A lone phenylalanine, set in a helix among leucines, was the only aromatic residue of the site on this bacterial YgiT-type zinc finger protein. Beside the helix ran an exposed strand. The binder was a 116-residue nanobody, numbered sequentially along its chain, as was the target. All structures and changes in binding described here came from prediction, and none from measurement.

Target sequence: MPKKTKSSKPAACGSCGGTDLVRRITTYPVMLTGDLEGRQIDVGRVALHQCRACGHMMPTPAGQAKVDRLVERGIELFRDLGGPRPPAGA

Starting nanobody: QVQLQESGGGLVQPGGSLRLSCAASGDVSRLYAVGWYRQSPGKQRELVATITTEGMKLHVYSVKGRFTISRENAKNAWYLQMNSLKPEDTGVYYCHALSYSGAHSWGQGTQVTVSS

Here is the predicted structure of the unmutated complex.
């Protein structure tokens, strides 16, 4: 089943092992850890495969590259915003 | 400099909805991120949600599925749709903007009160 498209599909869900995977372009949530725990970045319009059995999302290589770039920018933004305490002088 | 004006706060019963609006004026061409912070009684001001010019959304996990941030491209306006409101959502909600130059701007805040 060789294809020259961007449809290279994982054989199984990386979380539950199920094989019922669907290709989607949708929002991919990334939950932050460490000093940013409790915060989330939603990256829009990410190409991924989603498991219909458990909902696990597995970005395509192109989708993962977008996620990595925008999450890096989002972490920088969270740090520039100063977390829950805004700069003085308001 | 950018001026921000919030509206849409009020008193609502638990389970209800409100939509907050933030209108920006002034030098809006350089805005990178606009969003909402809230300050609940007895707590520190916290980020609720923000949206960037790339459409990336940042939010605290506690509002997942209940609050949606959006922007209206043509009007320099941003919205926070708040559904399934709980008493713990009570607080003053501030619009906040970050420019590409690193400048921060704040609105004066709008009160949201969720009580039965």
């Amino acid at each position: 089943m060789p294809k020259k498209t961007k449809s290279s599909k994982p054989a199984a869900c990386g979380s539950c092992g199920g094989t019922d995977l669907v290709r989607r372009i949708t929002t991919y949530p990334v939950m932050l850890t460490g000093d940013l725990e409790g915060r989330q970045i939603d990256v829009g319009r990410v190409a991924l495969h989603q498991c219909r059995a458990c909902g696990h999302m597995m970005p395509t290589p192109a989708g993962q590259a977008k996620v990595d770039r925008l999450v890096e920018r989002g972490i920088e933004l969270f740090r520039d915003l100063g977390g829950p305490r805004p700069p003085a002088g308001a | 400099q950018v001026q921000l004006q919030e509206s849409g706060g009020g008193l609502v019963q638990p389970g209800g909805s409100l939509r907050l609006s933030c209108a920006a004026s002034g030098d809006v061409s350089r805005l990178y991120a606009v969003g909402w912070y809230r300050q609940s009684p007895g707590k520190q001001r916290e980020l609720v949600a923000t949206i960037t010019t790339e459409g990336m959304k940042l939010h605290v996990y506690s509002v997942k599925g209940r609050f949606t941030i959006s922007r209206e491209n043509a009007k320099n306006a941003w919205y926070l749709q708040m559904n399934s409101l709980k008493p713990e959502d009570t607080g003053v909600y501030y619009c906040h903007a970050l420019s590409y130059s690193g400048a921060h701007s704040w609105g004066q805040g709008t009160q949201v009160t969720v009580s039965s």

In the starting model, the nanobody's CDR2 paired with the target strand at Q40 and D42, while its side chains reached the helix between L70 and F78. Each step was compared with the baseline, the best design up to that point.

## Step 1: A33Y

A33Y was predicted to be harmful. This CDR1 alanine had rested against target L77, and with tyrosine in its place no reliable complex was obtained. There may have been too little room beside the helix for an aromatic ring.

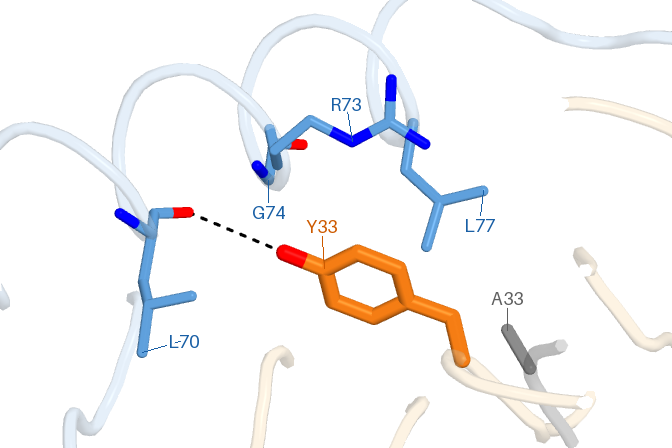
A33Y near target L70, R73, G74 and L77, with the old side chain gray, the new one orange and target residues blue. Only one of the repeated predictions is pictured each time, with dashes for its possible hydrogen bonds; the discussion ignores those that don't recur across predictions.

## Step 2: Y32W + M56Y + K57R

With Y32W + M56Y + K57R, the modelled interface deteriorated. Binder Y32 had touched target L77, M56 had lain against target I41, L70, R73 and G74, and K57 had formed a backbone hydrogen bond to target D42. All three side chains grew, and the uncertain placement that resulted could not be traced to any one.

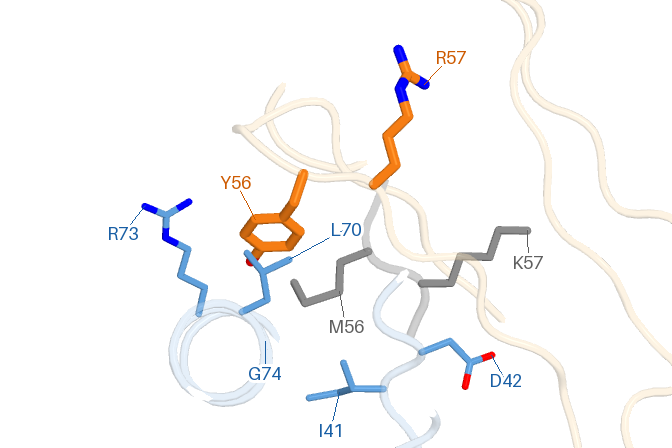
M56Y and K57R, overlaid on the earlier pose, with target I41, D42, L70, R73 and G74.

## Step 3: L58I

L58I was predicted to be deleterious. The CDR2 leucine had bridged target I41 on the strand and L77 and F78 on the helix. Isoleucine is equally hydrophobic but branches closer to the backbone, so the lack of a dependable pose suggested that shape mattered here.

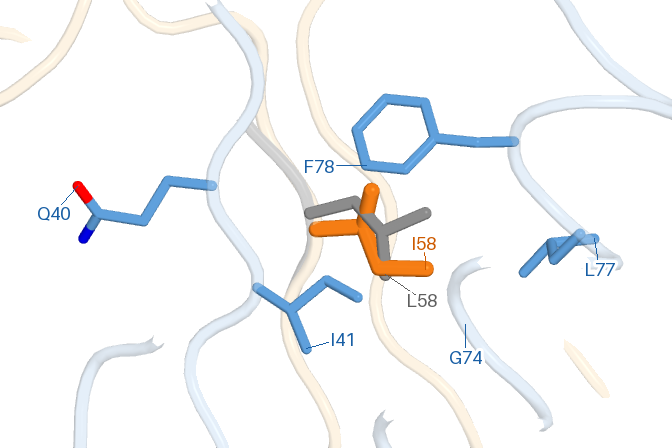
L58I beside target Q40, I41, G74, L77 and F78.

## Step 4: L58E

The modelled interface also deteriorated with L58E, and docking became uncertain. A carboxylate among target I41, L77 and F78 would give up water without gaining a compensating charge, a likely cost. The starting design remained the baseline.

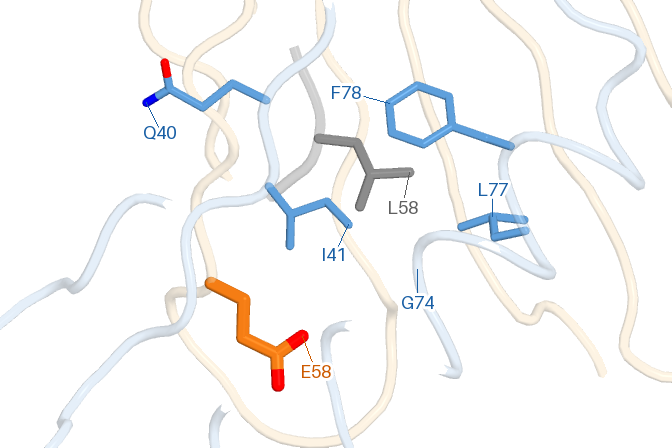
L58E, overlaid on the earlier pose, with target Q40, I41, G74, L77 and F78.

## Step 5: M56F

M56F was predicted to be beneficial. The phenylalanine kept methionine's contacts with target I41, L70, R73 and G74 and added V43 and L77, plausibly filling more of the nonpolar space between strand and helix.

Elsewhere, binder G55 gained a backbone hydrogen bond to target G44, and framework W106 reached target P87. Binder A33 lost touch with target L77, and the H59 side chain let go of target Q40. M56F entered the baseline.

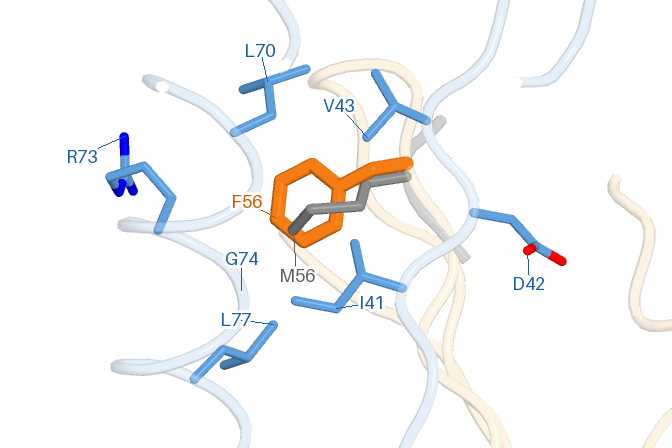
M56F among target I41, V43, L70, R73, G74 and L77.

## Step 6: F56W

F56W was predicted to be strongly harmful, leaving no credible pose. Phenylalanine had already touched six target residues, and the larger indole probably exceeded the space between them.

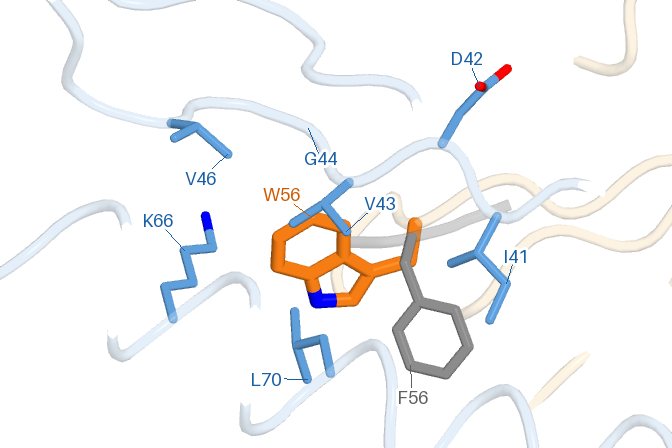
F56W, overlaid on the earlier pose, with target I41, V43, G44, K66 and L70.

## Step 7: L58Q

L58Q caused the modelled interface to deteriorate sharply. In the baseline, the leucine lay against target I41, G74, L77 and F78, whereas the glutamine variant could not be placed reliably. Even an uncharged amide seemed ill suited to this oily patch.

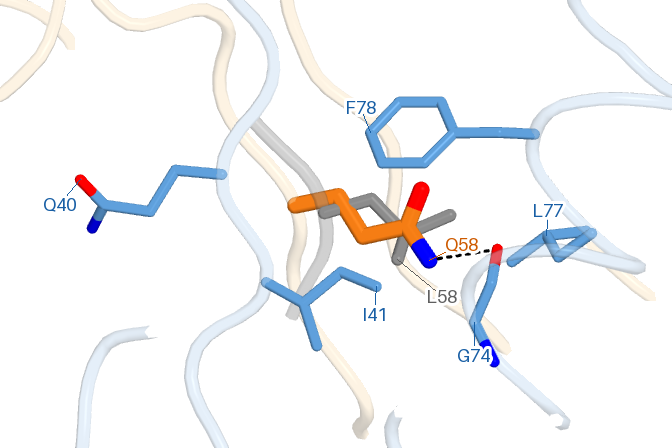
L58Q beside target Q40, I41, G74, L77 and F78.

## Step 8: E54L + F56L + L98N

Together, E54L + F56L + L98N were predicted to be highly deleterious. The mutations removed the salt bridge from binder E54 to target R73, shrank the side chain between strand and helix, and made a CDR3 residue near target L77 and L81 polar. No convincing complex emerged, and the three effects could not be separated.

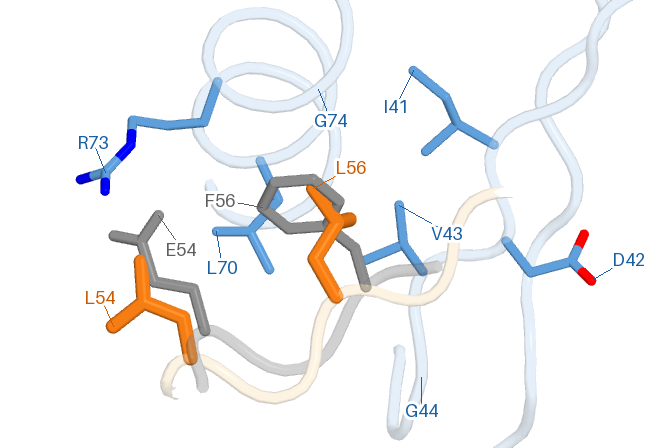
F56L and E54L with target I41, V43, L70, R73 and G74.

## Step 9: L58E

Tried on the baseline carrying F56, L58E was predicted to be very harmful. The pose was again unreliable. Better packing nearby evidently did not offset exchanging leucine's contacts with target I41, G74, L77 and F78 for a charge.

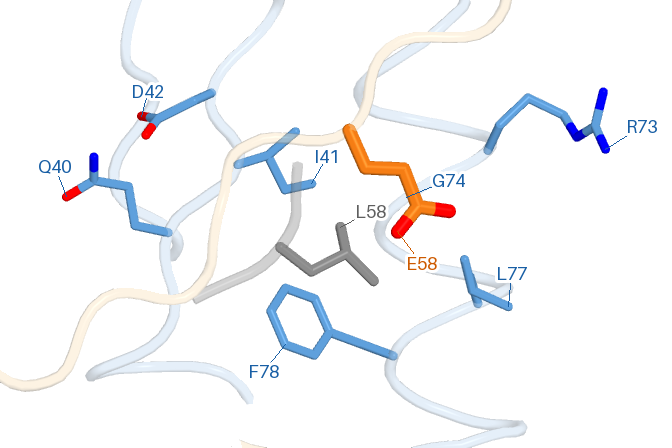
L58E, overlaid on the earlier pose, with target I41, R73, G74, L77 and F78.

## Step 10: L98N

With L98N alone, the modelled interface deteriorated markedly. The leucine had only grazed target L77 and L81, so its contacts did little to explain why the pose became uncertain. It may have sheltered the edge of the hydrophobic patch or supported CDR3.

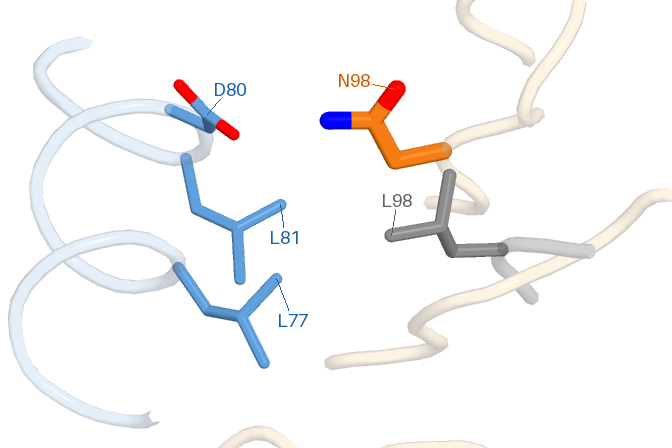
L98N near target L77, D80 and L81.

## Step 11: E54G

E54G was predicted to be severely deleterious, with no trustworthy binding geometry. Glutamate had leaned on target L70 and paired with R73. Glycine could do neither, and may also have loosened the CDR2 turn.

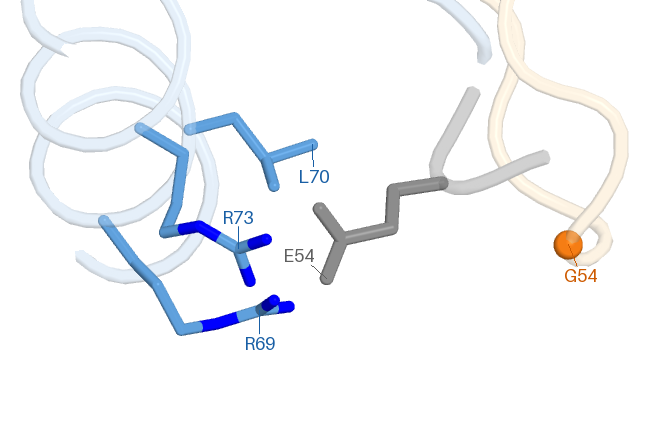
E54G, overlaid on the earlier pose, with target R69, L70 and R73.

## Step 12: G55D

The modelled interface improved with G55D. Glycine had offered only a backbone hydrogen bond to target G44. Aspartate kept it, packed against target G44 and K66, and formed salt bridges with R45 and K66. Binder H59 also recovered its side-chain contacts with target Q40.

A short acidic side chain appeared well matched to these two basic neighbours, and G55D was carried forward alongside F56.

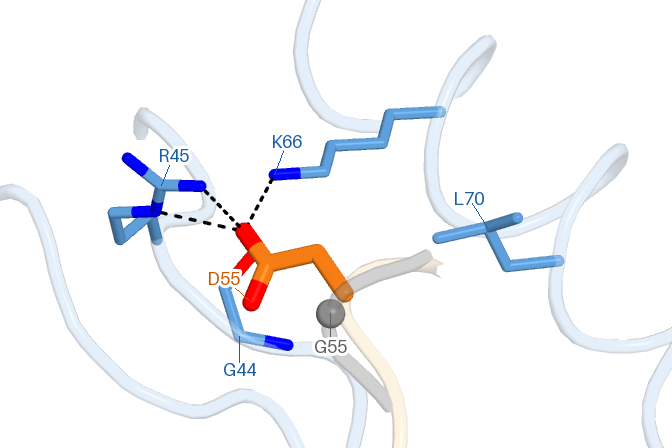
G55D with target G44, R45, K66 and L70.

## Step 13: L58R

L58R was predicted to be strongly deleterious, and the complex was no longer well defined. Arginine is long and charged, probably a poor replacement for a leucine nestled against target I41, G74, L77 and F78. Neither sign of charge had been tolerated here.

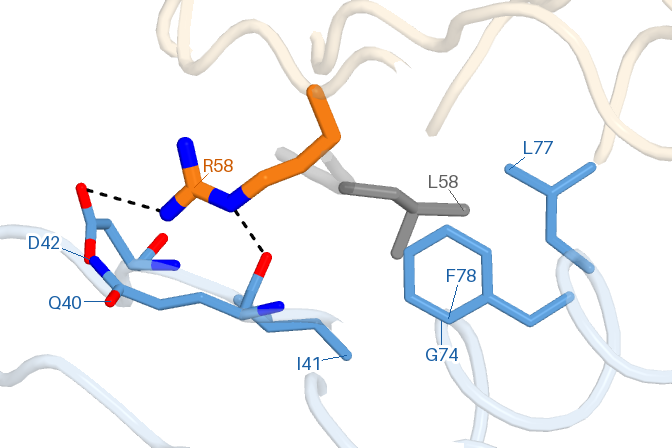
L58R beside target Q40, I41, G74, L77 and F78.

## Step 14: D55E + L58F + L98F

Under D55E + L58F + L98F, the modelled interface deteriorated greatly. The acid paired with target R45 and K66 became longer, and rings replaced both the leucine against target F78 and the one skirting L81. Each residue kept its chemical class, so crowding was a plausible reason for the unresolved pose, though no single mutation could be blamed.

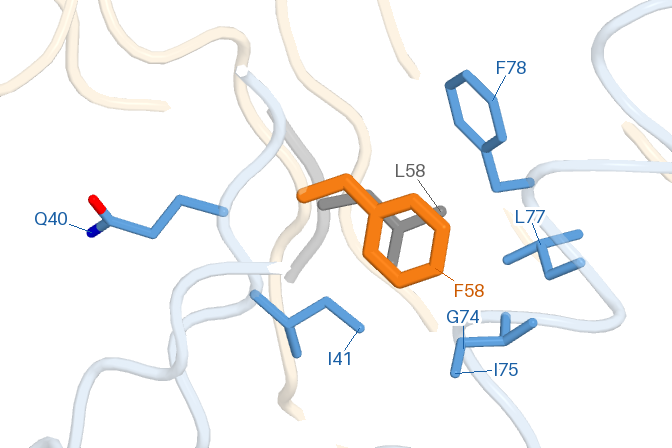
L58F beside target I41, G74, I75, L77 and F78.

## Step 15: Y32L + D55Q + K57I

The combination Y32L + D55Q + K57I was predicted to be very harmful and gave no dependable complex. It removed the ring touching target L77 and the charge that engaged target R45 and K66, and put a branched residue where the backbone bonded to target D42. The loss of the salt bridges may have contributed but was not isolated.

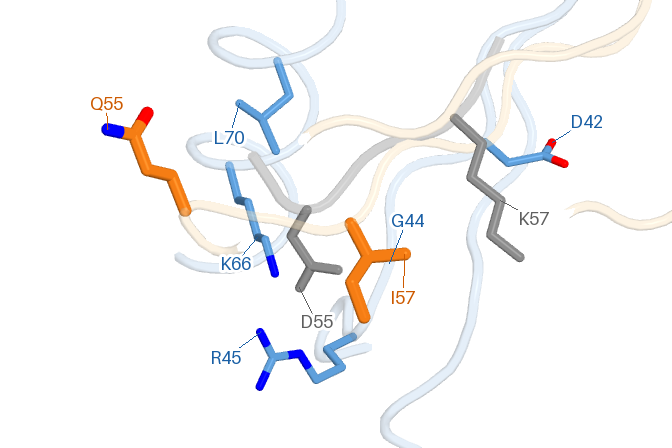
D55Q and K57I, overlaid on the earlier pose, with target D42, G44, R45, K66 and L70.

## Step 16: Y32V

Y32V by itself was predicted to be highly deleterious. Tyrosine had covered target L77, which the much shorter valine may have been unable to reach, and the binder's placement became doubtful. The baseline kept Y32.

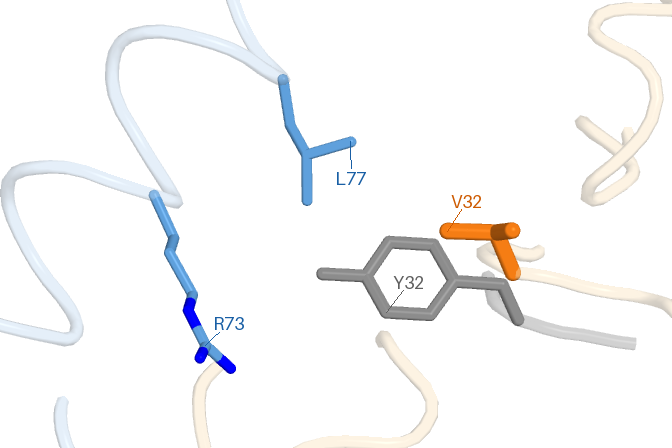
Y32V near target R73 and L77.

## Step 17: H59L

H59L was predicted to be helpful. Leucine preserved the backbone hydrogen bond and packing with target Q40 but gave up histidine's side-chain hydrogen bonds to Q40 and D42. Framework L47 gained a contact with target G82.

The contacts did not readily explain the gain, although exposed hydrogen bonds compete with water and may have been worth little. H59L joined the baseline.

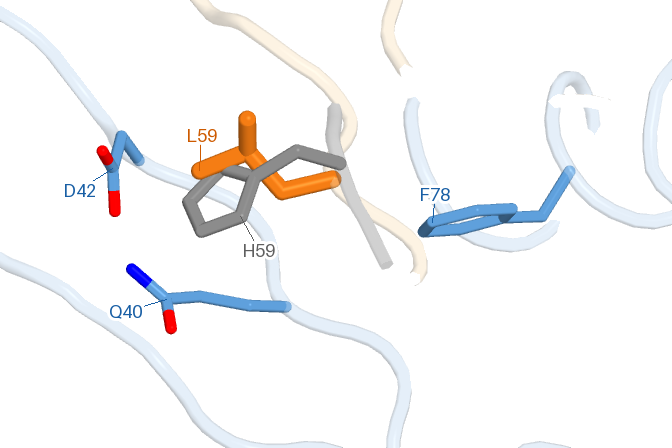
H59L with target Q40, D42 and F78.

## Step 18: T52K + F56L + S101G

With T52K + F56L + S101G, the modelled interface improved. Binder position 52 only brushed target L77 before and after, and CDR3 position 101 had no lasting contact in either form. L56 held target L70, R73 and G74 but lost phenylalanine's reach to I41 and L77.

Meanwhile, binder A33 returned to target L77, T50 met target L81, and D55 packed against target R45. The salt bridge from binder E54 to target R73 disappeared, as did the contact of binder L47 with target G82. The smaller residue may have let the surfaces settle differently, but no mutation could be credited alone. All three were retained. F56L had also been part of step 8, where its companion L98N, predicted to be harmful alone, could have accounted for the setback.

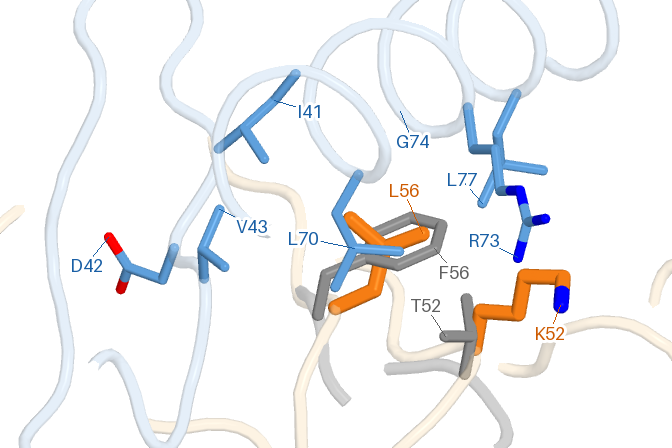
F56L and T52K with target I41, V43, L70, R73, G74 and L77.

## What the predictions favored

The best design carried T52K + G55D + L56 in place of the original methionine (M56L) + H59L + S101G. It was predicted to bind far better than the start, with a confidently modelled interface.

Final nanobody: QVQLQESGGGLVQPGGSLRLSCAASGDVSRLYAVGWYRQSPGKQRELVATIKTEDLKLLVYSVKGRFTISRENAKNAWYLQMNSLKPEDTGVYYCHALSYGGAHSWGQGTQVTVSS

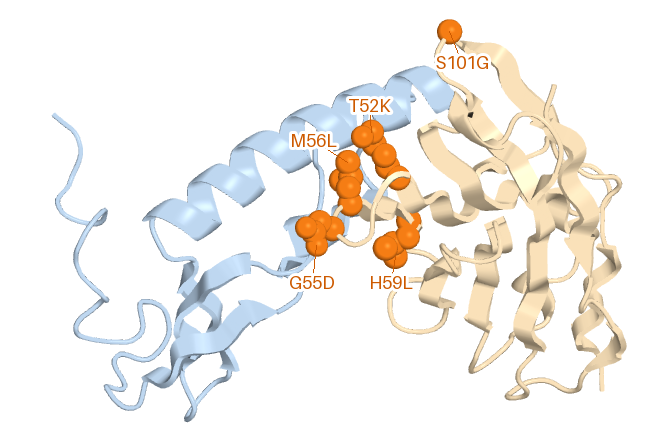
The final complex, with the target pale blue, the binder pale orange and side chains that differ from the start as orange spheres.

The predictions favored a binder that paired its backbone with the target's exposed edge, through residues 55, 57, 59 and 61 bonding to target G44, D42, Q40 and G38. Aspartate at binder position 55 suited target R45 and K66. At position 59, leucine served better than a hydrogen-bonding histidine.

The target's hydrophobic face called for closely fitted side chains: leucine at binder position 58 against I41, L77 and F78, and phenylalanine or, in the final context, leucine at 56 against L70, R73 and G74. Binder Y32 and the small A33 covered target L77, while binder Y37, L47 and T50 met target L81.

The models argued against polar, charged or differently branched residues at binder position 58, tryptophan at 56, tyrosine at 33 and valine at 32. Asparagine at 98 and glycine at 54 were also disfavored, even though neither original side chain was a main contact in the final complex.